Substitutions in a minibinder against a Noviherbaspirillum PEP-CTERM protein

The target was a PEP-CTERM protein-sorting domain-containing protein from Noviherbaspirillum: MVINSISATNCFGTFDSGSSSLATMQTYVNNNSSNFFGGGWTGVVKDDAGGGSTEGNNIFNGIQFALSALGNNTFTLNLTDTNPSAPLNLPATFDLLGVLNGGNVDAAYFFDDILLDTSNNGSYTISFKNNGGQIPGLSHLDILVRDGRNTNVPEPGPLSLLAIGIMGFMWVRRRNQLNA

The starting design was a three-helix minibinder of 70 residues: MTPEQHAQRMRAYREHFRRRYERAGIEYDEEDFELFMEELAKRAPNLTPQQVLDVIDAFAEATAEFLRRQ

Here is the predicted structure of the unmutated complex.
Amino acid sequence: MVINSISATNCFGTFDSGSSSLATMQTYVNNNSSNFFGGGWTGVVKDDAGGGSTEGNNIFNGIQFALSALGNNTFTLNLTDTNPSAPLNLPATFDLLGVLNGGNVDAAYFFDDILLDTSNNGSYTISFKNNGGQIPGLSHLDILVRDGRNTNVPEPGPLSLLAIGIMGFMWVRRRNQLNA
Amino acid sequence: MTPEQHAQRMRAYREHFRRRYERAGIEYDEEDFELFMEELAKRAPNLTPQQVLDVIDAFAEATAEFLRRQ
């Protein structure tokens, strides 16, 4: 699976979640967190491929997710900032699971700290087989996220000094251009 | 990194920079963004995307504070 030309960091498959709903998938991945690159997953949207039918409308950190899986091995993931008074939740980084389902078989794709904005494009290849020994078509695609900042990499100190240094450089350069 | 990945990433950074400037009451200037990214690449070429967003936040705040004191 690829999103915005970024390949998945890792993957887990195959498995059978028994899931037909986003809520059931969320429960399954969180109950099996050692296989799904940790816990804390929020199911934000699911698309039933080829119909534009979606499940979920979940707002995560003030961001609404919309998914369209067109059945041609591509999908769109559209994010809308829902904060009307301070619409500054985008762009943002997420940990993301994309779960492909075909037949009774699932495969999950993990993206570590992926940068998303309002419009994002993805693609996939199904390489697993159904019970009939055939590569299935996509039945649905689930998107689950968690806050990318939950990795507990604290750091404003060095980055703040870097920002101040660049700001100082730029304003000295402007003053020199005006005086030259 | 591919040209497409780089272009996608730069679009996101530009939009983040523009939004932070405008929130702070600073008129967006494309030359400011281009110079900022040039200096960032020289000083810290291996930042993650999240770290770049955090530097942009700090830079816009520092610029706004500096301009308020003028």

The site had two main parts. Binder helix 1 lay against loops and strands that included target N4 to I6, L88, P91, L115 and D117. Binder helices 2 and 3 met a largely hydrophobic target helix, from L159 to R174. All structures and effects on binding were computed predictions, plausible estimates rather than measurements. Each variant was made from the running best, initially the starting design, and all substitutions were in the binder.

The first variant combined A to Y at position 12, H to I at position 16, R to L at position 19 and F to Y at position 66. A12 had touched target L115, H16 target P91, and F66 target M167 and W171, while R19 had bonded to target D117 and the L90 backbone. It was a poorer predicted binder and could not be placed reliably, so no single substitution could be blamed.

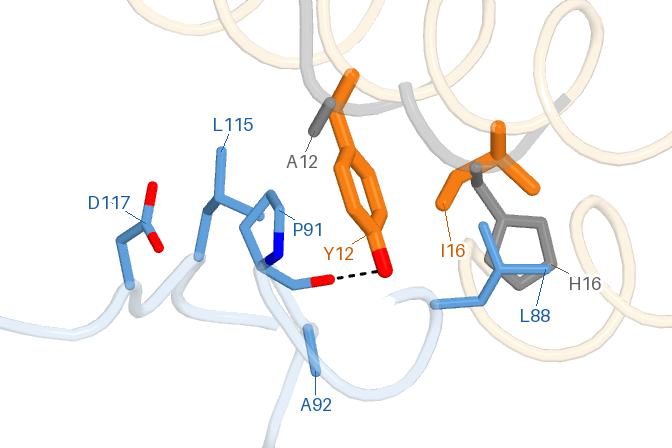
Binder A to Y at position 12 and H to I at position 16 near target P91 and L115, with old side chains gray, new ones orange and target residues blue. These views use one predicted model apiece and draw its polar contacts as dashes; the text goes by what most predictions agree on, which may be fewer bonds.

Q to E at position 5 was paired with D to A at position 32. Q5 had hydrogen-bonded to the target S5 backbone and touched I6, and D32 had contacted target M170 and formed a salt bridge with R174. Predicted affinity fell sharply. No dependable binding geometry emerged to show which change mattered.

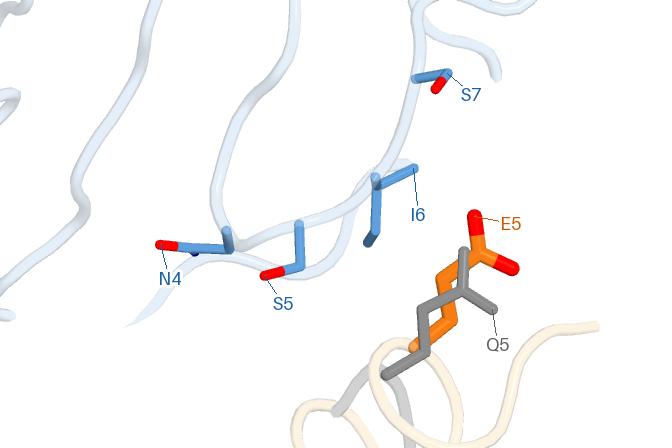
Binder Q to E at position 5 beside target N4, S5 and I6.

Q to L at position 5 and A to I at position 12 replaced residues touching target S5 and I6, and target L115, respectively. Predicted affinity was about unchanged, and the pair was not kept. L5 retained contact with target I6, while I12 reached target P91, L115 and D117. Added contacts may have offset the lost hydrogen bond at position 5.

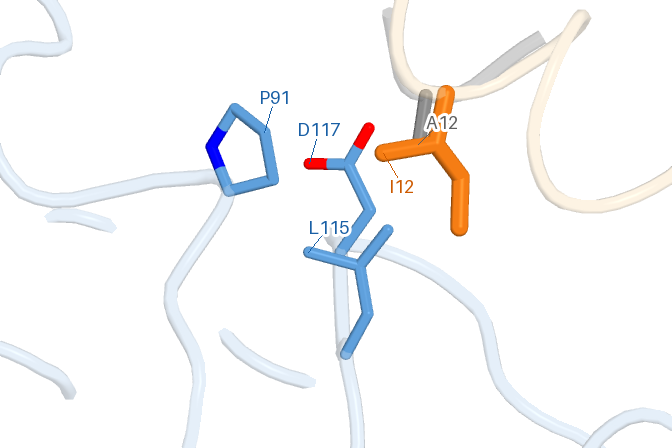
Binder A to I at position 12 among target P91, L115 and D117.

Another variant carried E to H at position 4, Y to H at position 13, L to K at position 53 and F to M at position 66. E4 had grazed target S5, Y13 and L53 had shared target L115, L53 had also met target P91, and F66 had rested against target M167 and W171. The variant underperformed in silico, with its placement uncertain. A charged lysine beside a nonpolar patch was one possible cause.

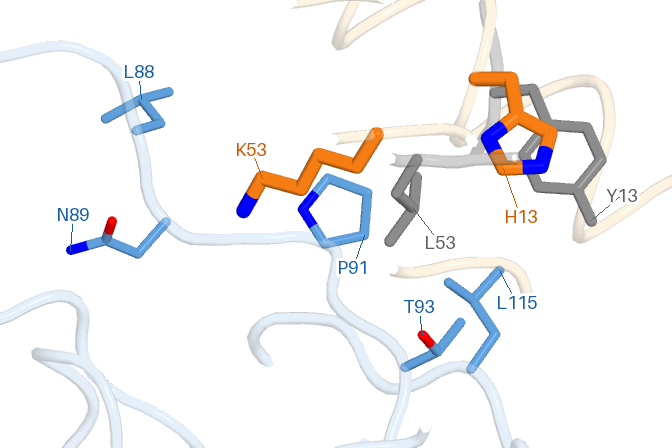
Binder L to K at position 53 and Y to H at position 13 near target P91, T93 and L115.

R to F at position 43 replaced an arginine lying along target L162 and I166. The modelled interaction got weaker, and no reliable complex resulted. Arginine can offer its aliphatic stem to such a surface while keeping its charge in water, which a rigid ring perhaps could not imitate.

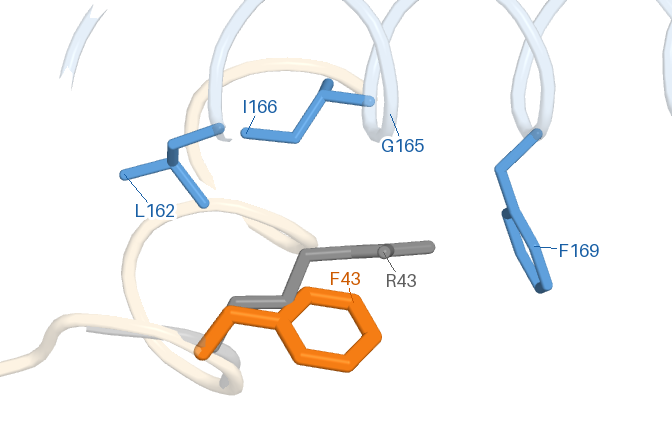
Binder R to F at position 43 beside target L162, I166 and F169.

Next came R to Y at position 20, D to A at position 32, D to Q at position 54 and T to V at position 63. R20 had hydrogen-bonded to the target L88 backbone, D32 had paired with target R174, D54 had skirted target L159, and T63 had touched target W171. Predicted affinity rose, and this variant became the running best. Y20 kept the hydrogen bond and also lay against target L88, while Q54 met target L159 and V63 met target M167. Better coverage of nonpolar side chains plausibly helped, although no substitution was isolated. A32 gave up the salt bridge, which was evidently dispensable here.

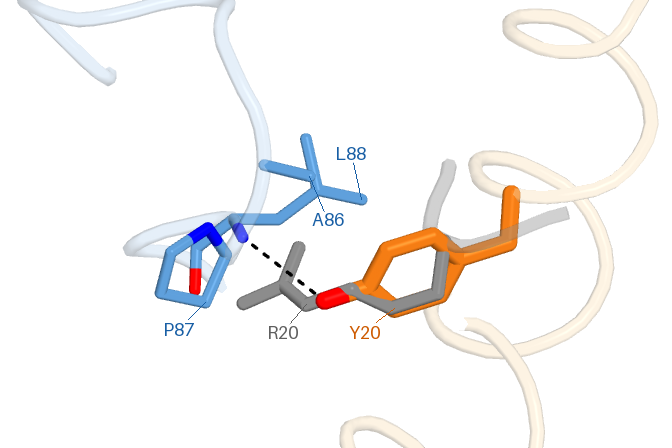
Binder R to Y at position 20 near target A86, P87 and L88.

Q to N at position 8 was combined with Y to H at position 20. Q8 had touched target N4 and hydrogen-bonded to the L115 backbone, and Y20 had engaged target L88. The pair outperformed the running best in silico and was carried forward. N8 kept the backbone bond, added a hydrogen bond to target N4 and touched target I6, whereas H20 contacted target L88 without a hydrogen bond. The shorter amide may have fitted better between the two target segments, though either change could have contributed.

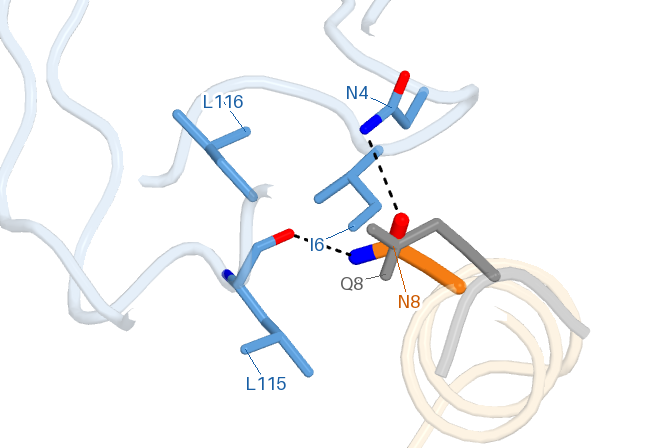
Binder Q to N at position 8 among target N4, I6 and L115.

R to H at position 19 accompanied H to L at position 20. R19 had formed a salt bridge with target D117 and a hydrogen bond to the L90 backbone, and H20 had leaned on target L88. By the model, binding was about as likely as before, and the running best stood. Both new residues only brushed target L88, while binder R23 gained a hydrogen bond to the target P84 backbone. The bonds of R19 thus appeared replaceable in this combination.

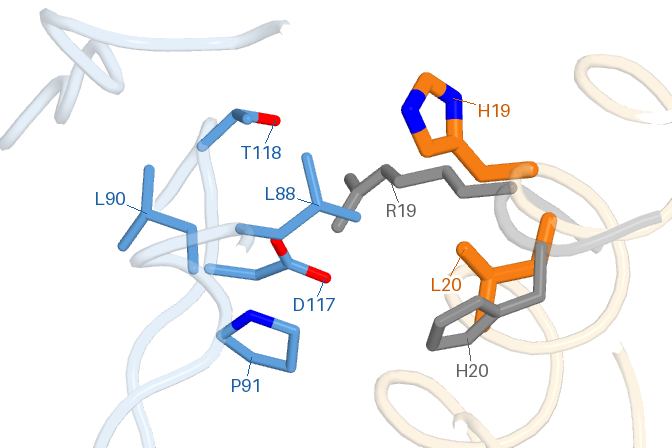
Binder R to H at position 19 and H to L at position 20 near target L88, L90 and D117.

One variant joined R to T at position 19, L to Q at position 35, V to W at position 55 and V to S at position 63. R19 had paired with target D117. On the target helix, binder L35 had covered M170 and R173, V55 had covered L159, L162 and A163, and V63 had covered M167. This was a far poorer predicted binder, with no trustworthy placement. Two nonpolar contacts had turned polar, and tryptophan may have been too large for the space that valine occupied.

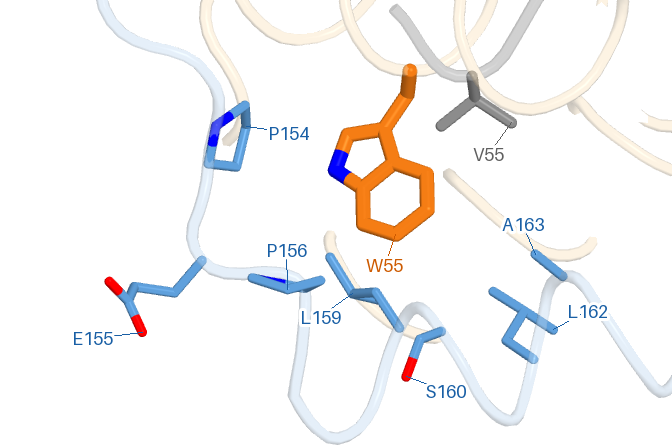
Binder V to W at position 55 beside target L159, L162 and A163.

R to Y at position 19 and F to D at position 59 replaced the partner of target D117 and a ring spanning target I166, M167 and M170. The modelled interaction became much weaker. Y19 touched target L88, but D59 scarcely reached the target helix. Since an earlier variant had tolerated losing R19, the likelier cause was exchanging a large hydrophobic ring for a short carboxylate, which is costly to remove from water.

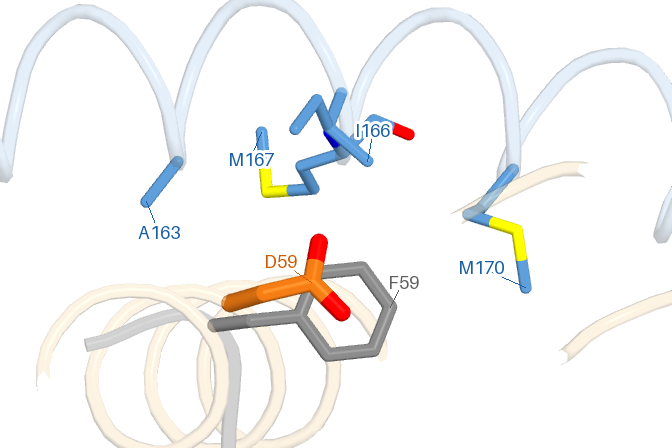
Binder F to D at position 59 facing target I166, M167 and M170.

In helix 2, F to L at position 36 was paired with L to N at position 40. F36 had contacted target I166 and M170, and L40 target L162 and I166. Predicted affinity dropped steeply. L36 retained only target I166, N40 made little contact, and the distant binder N8 lost its hydrogen bonds. Smaller or more polar side chains probably covered the target helix less well.

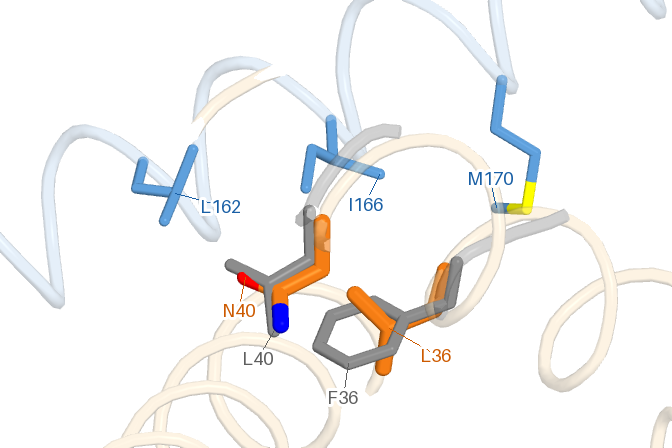
Binder F to L at position 36 and L to N at position 40 near target L162, I166 and M170.

Q to F at position 5 and V to W at position 63 enlarged residues that had touched target I6 and M167, respectively. The result was less likely to bind, by the model. F5 reached target I6 and D113, and W63 spread over target M167, M170 and W171, but binder H20, R23 and F36 lost contacts. The larger rings may have shifted the binder at the expense of its fit elsewhere.

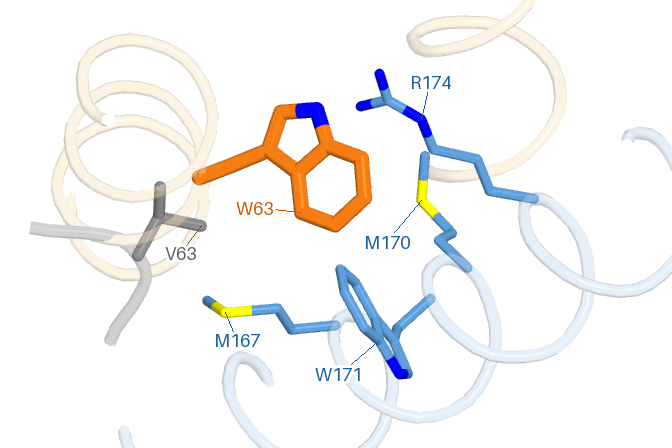
Binder V to W at position 63 beside target M167, M170 and W171.

E to R at position 15 reversed the charge of a residue in marginal contact with target D117. This variant underperformed in silico. R15 formed a salt bridge with target D117 and a hydrogen bond to the L90 backbone, while binder N8 lost its hold on target I6 and L115. Binder R19 already used the same partners as R15, so the new bonds may have added little while disturbing helix 1.

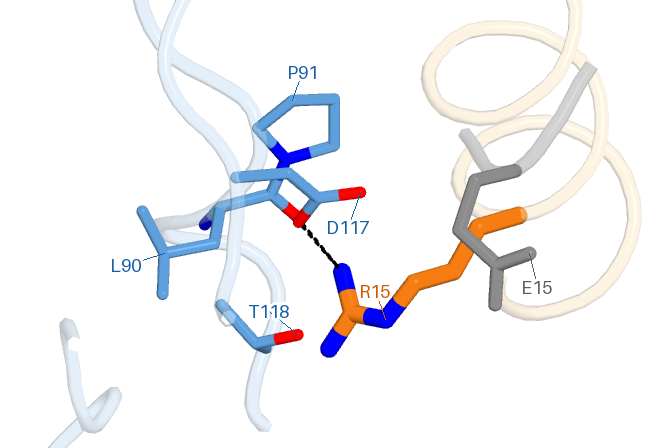
Binder E to R at position 15 near target L90 and D117.

T to S at position 48 altered a loop residue that had lightly touched target N150. Predicted affinity stayed about level, and the substitution was not retained. S48 hydrogen-bonded to target N152, but such a bond may have offered little over one to water.

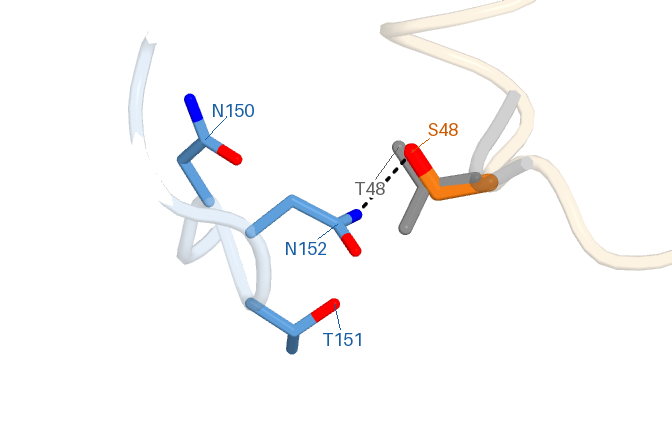
Binder T to S at position 48 beside target N150, T151 and N152.

E to L at position 15 came with L to H at position 40. E15 had hardly reached target D117, whereas L40 had sat against target L162 and I166. The modelled interaction weakened greatly. L15 remained peripheral, H40 only grazed target I166, and binder N8 lost its hydrogen bonds. As with asparagine, a polar residue at position 40 was the likely liability, although neither was tested alone.

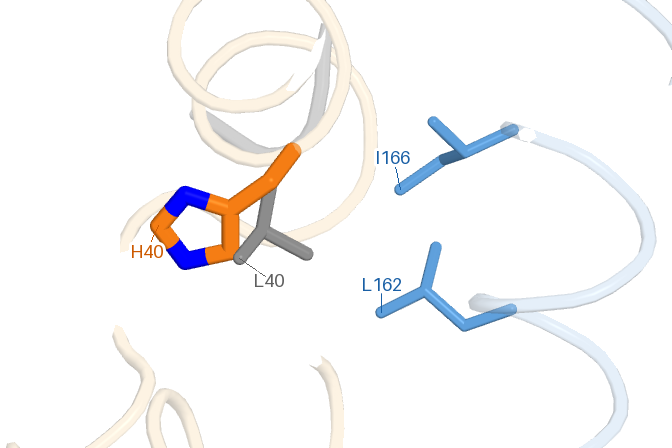
Binder L to H at position 40 facing target L162 and I166.

H to V at position 20 replaced a ring resting on target L88. The variant was a better predicted binder and became the running best. V20 itself made little contact, but binder R19 now touched target L88, P49 met target L115, and Q50 hydrogen-bonded to target T93. Valine's own contacts did not explain the gain, which may have reflected a small resettling of the binder.

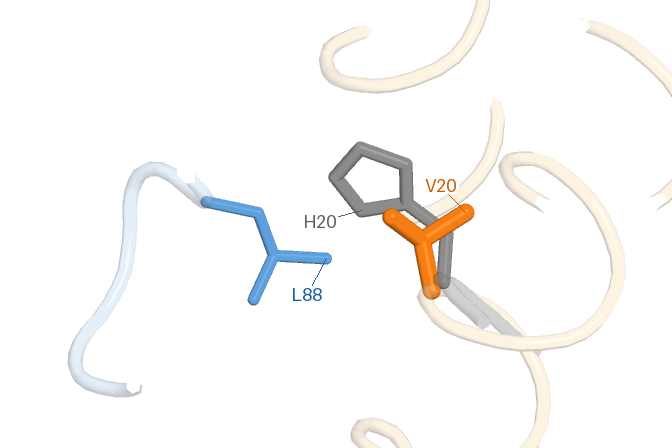
Binder H to V at position 20 beside target L88.

That variant was the overall best and a far better predicted binder than the start, from which it differed by N8, V20, A32, Q54 and V63: MTPEQHANRMRAYREHFRRVYERAGIEYDEEAFELFMEELAKRAPNLTPQQVLQVIDAFAEAVAEFLRRQ

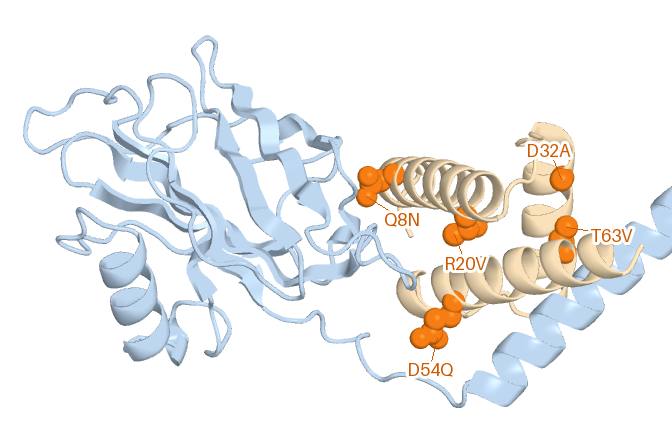
The whole final complex, with the target pale blue, the binder pale orange and side chains that differ from the start as orange spheres.

Against the target helix, the predictions favored a continuous hydrophobic face built from binder L35, F36, L40, V55, F59, V63 and F66, flanked by the flexible R43 and Q54. Against the target loops and strands, they favored a design with a short amide at position 8, bridging target N4 and the L115 backbone, and valine at position 20. Nonpolar A12 and L53 covered target P91, and R19 paired with target D117, although that salt bridge seemed replaceable.

The predictions argued most strongly against polar or charged residues in the hydrophobic face, notably at positions 40 and 59. They also disfavored tryptophan at position 55 or 63, although all of this evidence came from combined substitutions. Phenylalanine at position 43 and arginine at position 15 each lowered predicted affinity alone. Overall, well-sized nonpolar cover of the target helix appeared to matter more than added bulk or extra polar bonds.